# Editing a minibinder against prefoldin subunit 2

The target was prefoldin subunit 2 from Araneidae.

Target sequence: MSSDNRNYSRQEVKKKFELLRQTQRQLYAEMANAEVQLSDYREVLWALKNSDPAAKCFYSQPGVLVQRTVEEIFPIVVLDKEKLENEIEKLRLRIEEKSREVEQFRATFNIQFLSEEQSQAI

Starting binder sequence: MAKDYEFEVEELPKYSKDREKLLKFIKELKKEFEEDKNLEDKVTIYALRGGFIVINKGSNDEEILEVAQLLREVFEKIEEEEEEEEE

This is the structural model for those sequences.
């Protein structure tokens, strides 16, 4: 690394950091969406618990719309909620890993940056 | 075990864009349910991942058939609108 390439190297580091942060933001957005879906499952299960077990439901999955009773559909929705909870746990682990990667990158190149803009972060 | 209705419903995508389309679909269904005096306050609909559930609280067999018909009609409308958008 020569001093003549200082501006190029700095811009390249900035772009790499921005890509890591973009990935991190995308993972947080995926988590937020998954948590909304989990809230949807909680609402449905509450409604099913407070319904007549013999009442009829139309349950949609991609490709199929079927009619089931509340008591038939309740365990299916419970199972689907559990699958989503497992996906959320996996997503949480990916967020932790990416966050460590972002911090490691920042710490590695923060010594090379004397940037007032980066020191303004609270 | 009662005989069940089964419709093939292929066009709802599975991702975050799908949720926006799903919510639009649910909004149109709620409008249809509210406008039908036989179904008013007897039918509720909830979003789920990649789909929905309709709960019929106190609906009789005729009202259940009407719900199935409305679901099919709204699906058909959405398919027509998507074809117009996609070229």
């Amino acid at each position: 690394m020569s001093s003549d390439n200082r501006n190029y190297s700095r811009q390249e580091v900035k772009k790499k950091f921005e890509l890591l942060r973009q990935t991190q933001r995308q993972l947080y957005a995926e988590m937020a969406n998954a948590e909304v879906q989990l809230s949807d499952y909680r609402e449905v299960l509450w409604a099913l618990k407070n319904s007549d077990p013999a009442a009829k439901c139309f349950y949609s999955q991609p490709g199929v719309l079927v009619q089931r009773t509340v008591e038939e559909i309740f365990p299916i929705v419970v199972l689907d909620k559990e699958k989503l909870e497992n996906e959320i746990e996996k997503l949480r682990l990916r967020i932790e890993e990416k966050s460590r990667e972002v911090e490691q990158f920042r710490a590695t190149f923060n010594i090379q940056f004397l940037s007032e803009e980066q020191s303004q972060a609270i | 075990m009662a005989k069940d209705y089964e419709f093939e419903v292929e066009e709802l995508p599975k991702y975050s864009k799908d949720r926006e389309k799903l919510l639009k679909f649910i909004k149109e269904l709620k409008k249809e349910f509210e406008e039908d005096k036989n179904l008013e306050d007897k039918v509720t609909i909830y979003a789920l991942r990649g789909g929905f559930i309709v709960i019929n609280k106190g609906s009789n067999d005729e009202e259940i058939l009407e719900v199935a018909q409305l679901l099919r009609e709204v699906f058909e409308k959405i398919e027509e609108e998507e074809e117009e958008e996609e070229e």

All structures and binding effects described here came from computation rather than measurement.

1. In this binder, L48Q with I53S was predicted to reduce binding greatly. Binder Leu48 had packed against target Tyr41, Val44 and Tyr59, and binder Ile53 against target Val44, Cys57, Tyr59 and Ile73. The mutant had no reliable docked structure, probably because polar side chains suited this hydrophobic patch poorly.

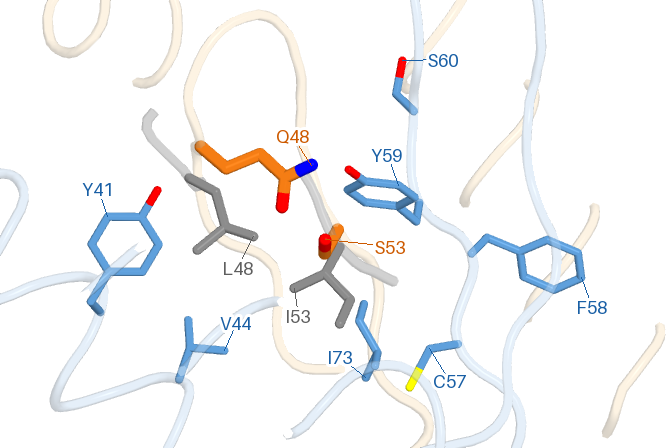
I53S and L48Q (old side chains gray, new orange) are shown with target residues in blue, including Tyr41, Val44, Tyr59 and Ile73. Only one of the repeated predictions is pictured each time, with dashes for its possible hydrogen bonds; the text follows the consensus of the predictions, so the two can differ.

2. The modelled interface after F7L, L48F and I64L was plausibly less stable. The binder shifted: its Leu7 lost the backbone hydrogen bond and packing with target Leu65, and its Phe48 missed target Val44. Binder Leu64 kept the old contacts. The bulkier ring may have fitted badly, but no edit was isolated.

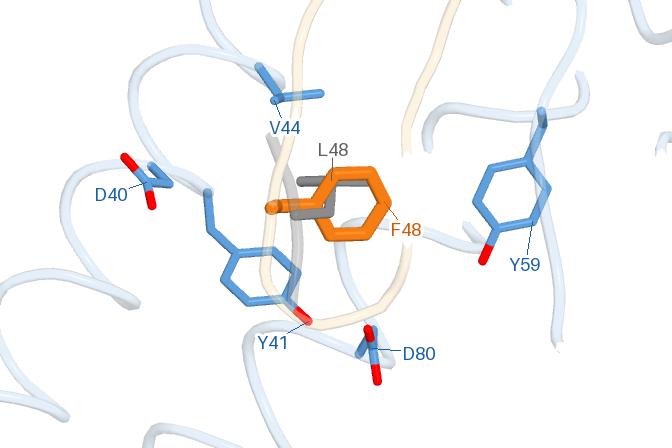
L48F is shown with target Tyr41, Val44 and Tyr59.

3. R19K with K57S gave a binder predicted to be on par with the running best. Binder Arg19's salt bridge to target Asp40 disappeared, while binder position 57 still only grazed target Ser51. The salt bridge appeared dispensable.

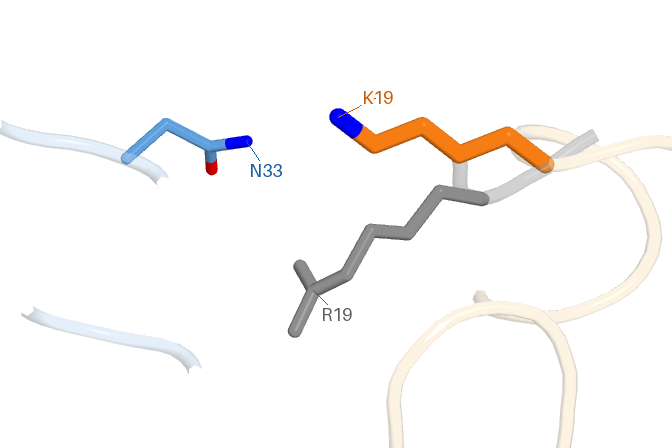
R19K is shown near target Asn33, with the old binder overlaid on the new pose.

4. In predicted binding, D4W, R19L and I55Q together were a large step backward. No trustworthy pose emerged. Binder Asp4 had made little contact and Arg19 had looked replaceable, so suspicion fell on putting polar glutamine where binder Ile55 had packed against target Leu48 and Cys57.

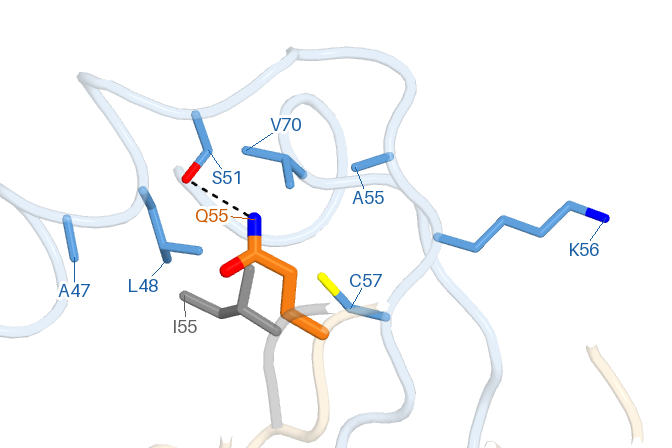
I55Q is shown with target Ala47, Leu48, Cys57 and Val70.

5. Computation placed Y5Q with I53V level with the running best. Binder position 5 lost its contacts with target Phe58 and Gln67. Binder Val53 no longer reached target Val44 or Cys57 but held Tyr59 and Ile73, suggesting that a smaller side chain sufficed if it stayed hydrophobic.

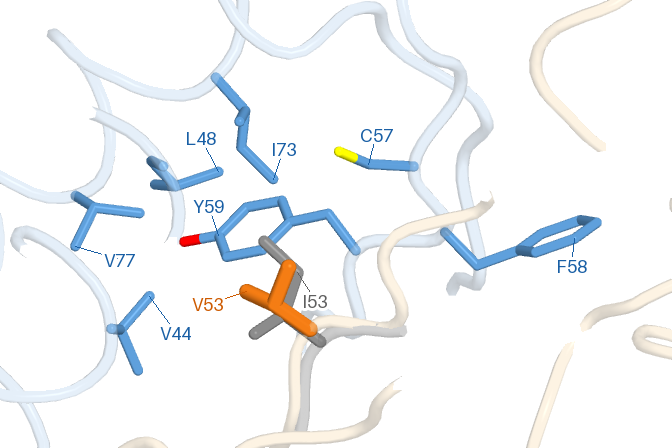
I53V is shown with target Val44, Cys57, Tyr59 and Ile73.

6. E6V with N56F was a probable improvement in the model, and this mutant became the running best. Binder Val6 kept target Val66 but lost Val64. Binder Phe56 retained the backbone hydrogen bond to target Lys56, giving up asparagine's other contacts, and binder Arg19 gained packing on target Val36. These contacts did not explain the gain, though both new residues generally favor strands.

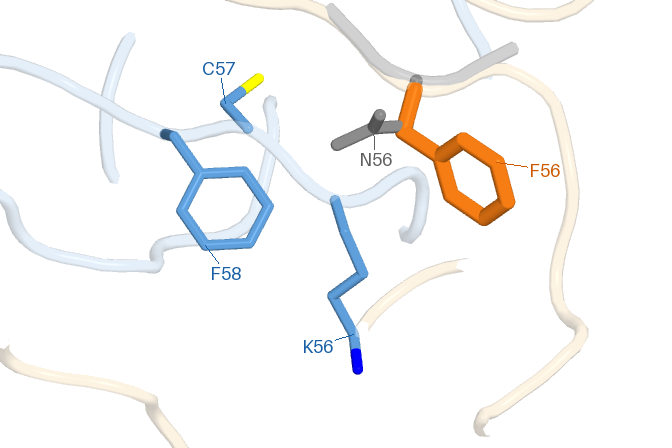
N56F is shown with target Lys56, Cys57 and Phe58.

7. In this binder, F7L with R19Q was not expected to alter binding. Binder Leu7 preserved both the backbone bond and the packing with target Leu65, so an aromatic ring seemed unnecessary. Binder Gln19 lost the contacts with target Val36 and Asp40, again at no evident cost.

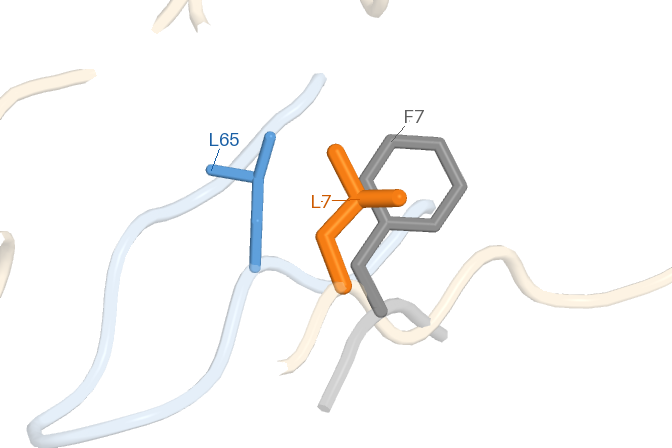
F7L is shown with target Leu65.

8. After R49V, V54I and I55F, the modelled interface was plausibly far less stable. Binder Val49 kept target Gln37 and Tyr41 but lost Leu84 and the Glu87 salt bridge. Binder Ile54 held target Phe58 as before, while binder Phe55 exchanged target Leu48 for Ser51. Either the shortened loop side chain or the bulky ring could have been responsible.

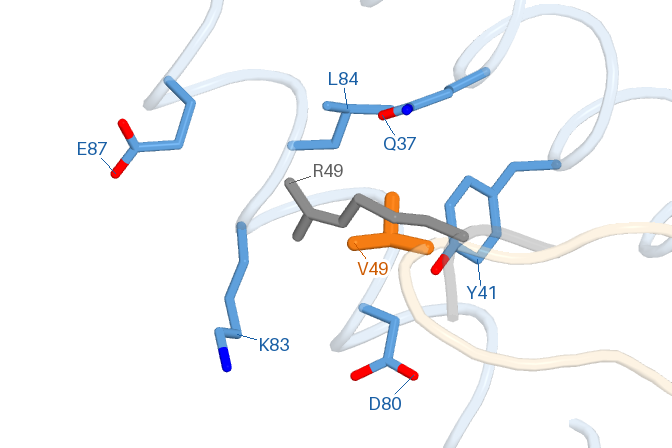
R49V is shown with target Gln37, Tyr41, Leu84 and Glu87.

9. K14R with F52D gave what was predicted to be a much poorer binder than the running best, with no dependable pose. Binder Lys14 had made no lasting contact, whereas binder Phe52 had bonded to target Ser60 through its backbone and packed against Ser60 and Leu65. Replacing that ring with a small, charged group was the likelier cause.

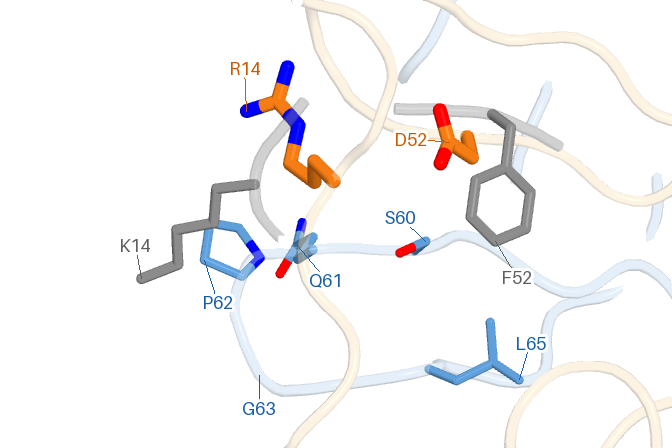
F52D and K14R are shown with target Ser60, Gln61, Pro62, Gly63 and Leu65.

10. In predicted binding, R19L with R49Q was neither a gain nor a loss. Binder Leu19 made no persistent contact. Binder Gln49 packed against and hydrogen-bonded to target Tyr41, but the salt bridges to target Asp40 and Glu87 were both gone. Neither seemed essential, which pointed back toward position 55 in mutants 4 and 8.

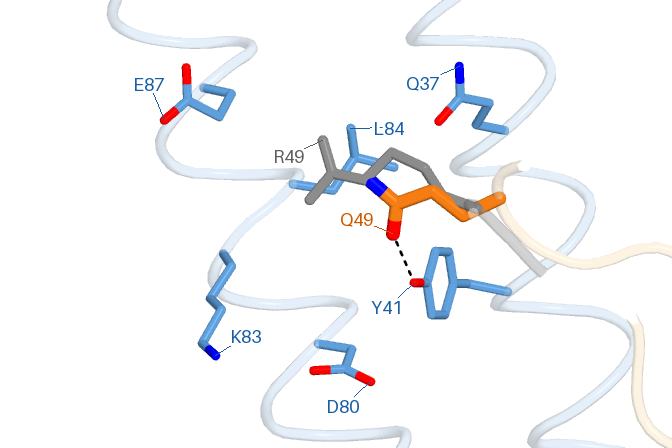
R49Q is shown with target Gln37, Tyr41, Leu84 and Glu87.

11. Computation put R19W with F52M far below the running best. Binder Trp19 only brushed target Gln37. Binder Met52 kept the backbone bonds to target Ser60 but lost Leu65, and binder Leu48 and Ile53 also lost packing. Since position 19 had tolerated other edits, the missing Phe52 ring was the stronger suspect, although tryptophan's bulk could have contributed.

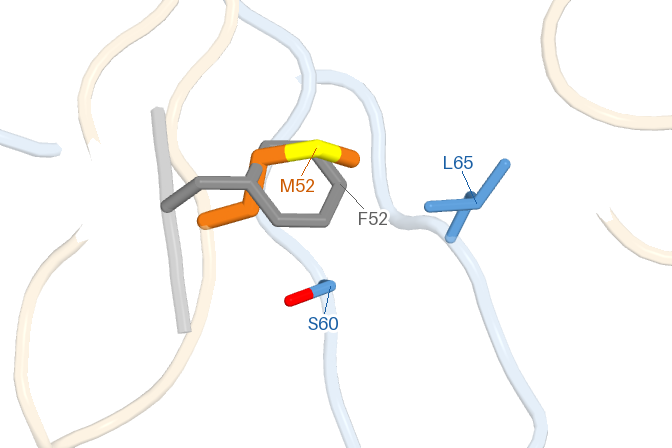
F52M is shown with target Ser60 and Leu65.

12. Y5D with L71M was a probable wash in the model. Binder Asp5 lost the backbone bond to target Gln67, and neighboring strand contacts loosened. Binder Met71 covered target Phe58 and Leu65 as leucine had, suggesting room for different hydrophobic shapes there.

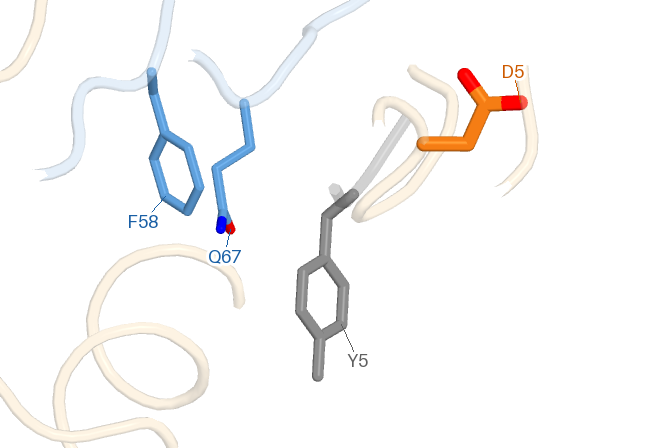
Y5D is shown with target Phe58 and Gln67.

13. In this binder, F7I with G50Q left predicted binding about the same. Binder Ile7 kept its hold on target Leu65 and added Phe58, without evident benefit. Binder Gln50, like the glycine before it, scarcely met target Ser60.

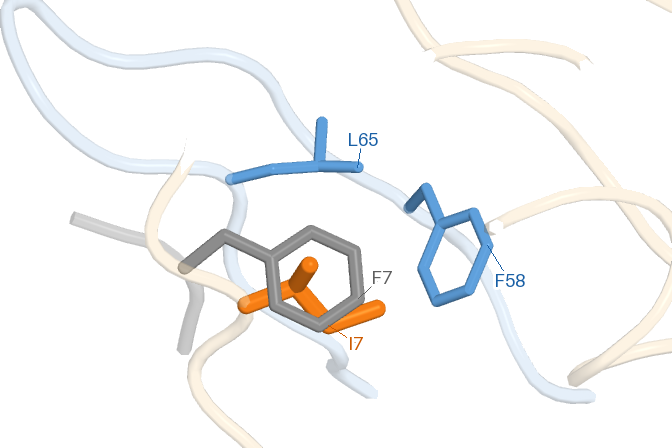
F7I is shown with target Phe58 and Leu65.

14. The modelled interface after L12F and F75I was plausibly as stable as before. Binder Phe12 packed against target Ser60, where leucine had only skimmed Gln61 and Val64. Binder position 75 remained at the fringe of target Leu65, so both edits seemed peripheral.

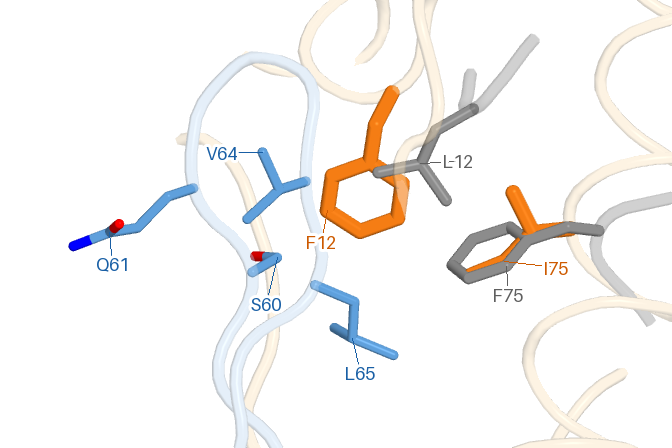
L12F and F75I are shown with target Ser60, Gln61, Val64 and Leu65.

15. L48I with L71I gave a likely better binder by prediction, and it became the running best. Binder Ile48 kept target Tyr41 and Tyr59 but lost Val44, and binder Ile71 still covered target Phe58 and Leu65. Nearby, binder Arg49 gained a backbone hydrogen bond to target Tyr41, while binder Ile53 traded target Cys57 and Ile73 for Tyr59. Isoleucine's branching may have improved the fit, but neither edit could be credited alone.

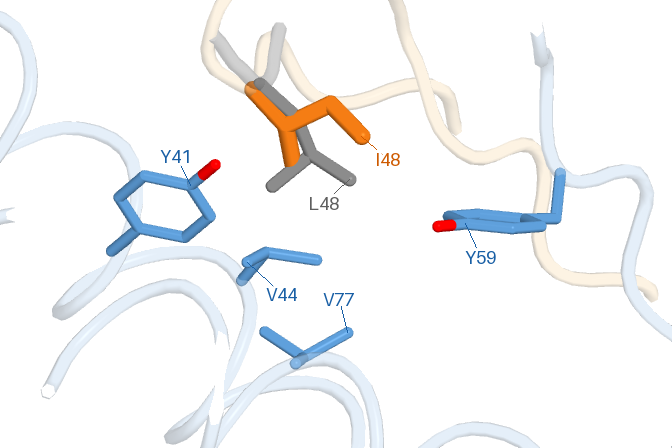
L48I is shown with target Tyr41, Val44 and Tyr59.

16. In predicted binding, F7M with V54G was a step backward. Binder Met7 bonded to the backbone of target Leu65 but lost the packing. Binder Gly54 kept its backbone bond to target Phe58 with no side chain to cover the ring, and binder Ile64 also lost that ring. Other binder residues picked up contact with it, but glycine may have left a gap and weakened the strand.

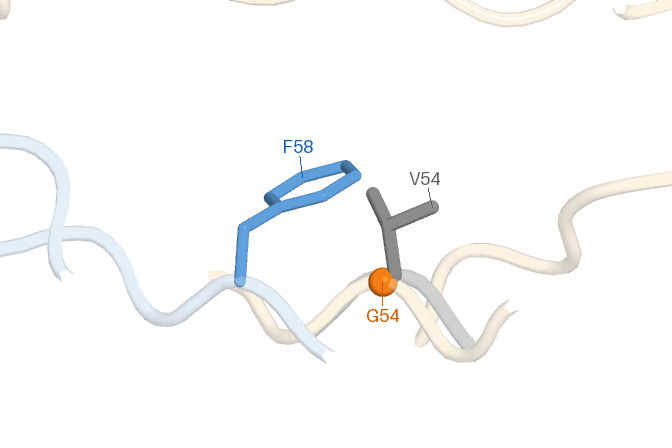
V54G is shown with target Phe58.

17. Computation placed A47P with V67I level with the running best. Binder Pro47 still touched target Asp40, and binder Ile67 still touched target Phe58. Binder Phe56 lost its packing on target Cys57 and Phe58, apparently harmlessly.

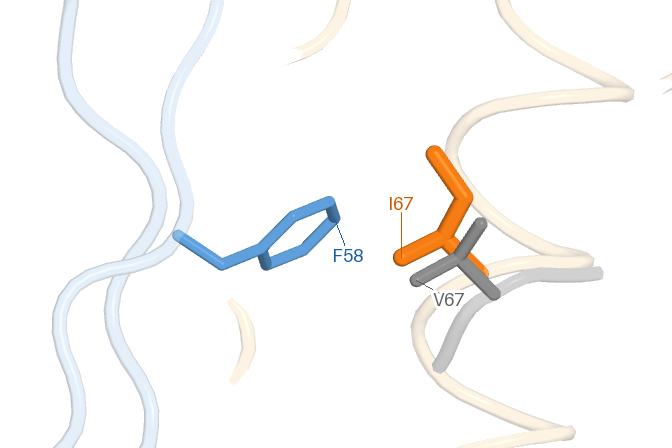
V67I is shown with target Phe58.

18. F7L, P13I and I55L together were a probable improvement in the model, and were carried forward. Binder Leu7 added a backbone bond to its packing on target Leu65. Binder Ile13 kept target Pro62 and gained Gly63, and neighboring binder Leu12 settled against target Gly63, Val64 and Leu65. Binder Leu55 touched target Ala47, Leu48 and Cys57 more lightly than isoleucine had. The gain may have come from the closer fit around target Gly63, though no edit was isolated.

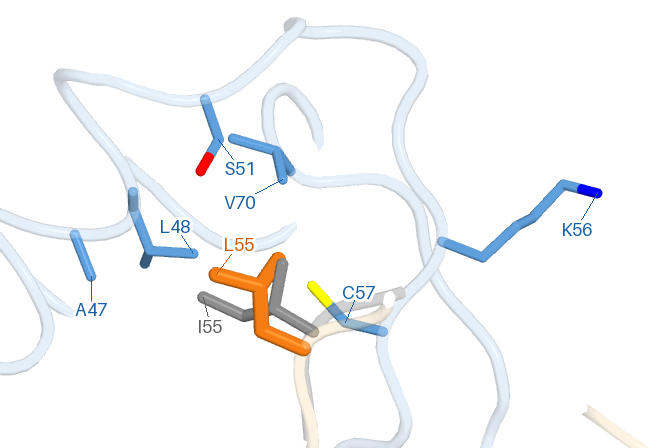
I55L is shown with target Ala47, Leu48, Ser51, Lys56, Cys57 and Val70.

Mutant 18 was the best design overall, carrying E6V, F7L, P13I, L48I, I55L, N56F and L71I. It was predicted to bind far better than the starting design, with a confidently modelled interface.

Final binder sequence: MAKDYVLEVEELIKYSKDREKLLKFIKELKKEFEEDKNLEDKVTIYAIRGGFIVLFKGSNDEEILEVAQLIREVFEKIEEEEEEEEE

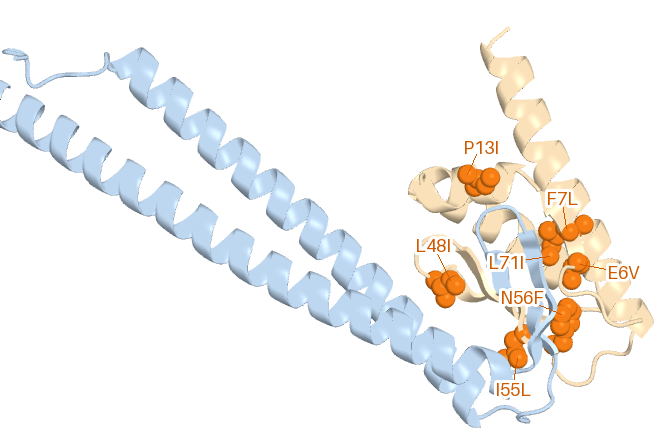
The final complex is shown with the target pale blue, the binder pale orange and side chains that differ from the start as orange spheres.

Against this target, the predictions favored backbone pairing backed by hydrophobic packing. Binder positions 52, 54 and 56 paired with target Ser60, Phe58 and Lys56, and binder positions 6, 7 and 9 with target Leu65 and Gly63. The favored binder side chains were Phe52 against target Leu65, and aliphatic residues at 48, 53 and 55 on the patch spanning target Tyr41, Val44, Leu48, Cys57, Tyr59 and Ile73. Target Phe58 and Leu65 were covered by hydrophobic residues at binder positions 6, 7, 54, 64, 67, 68 and 71. Binder positions 5 and 19 were permissive, and the salt bridges to target Asp40 and Glu87 looked optional.

The predictions argued against polar residues at binder positions 48, 53 and 55, phenylalanine at 48 or 55, glycine at 54, and replacing Phe52. Each of these appeared alongside other edits, so the individual warnings remained inferences.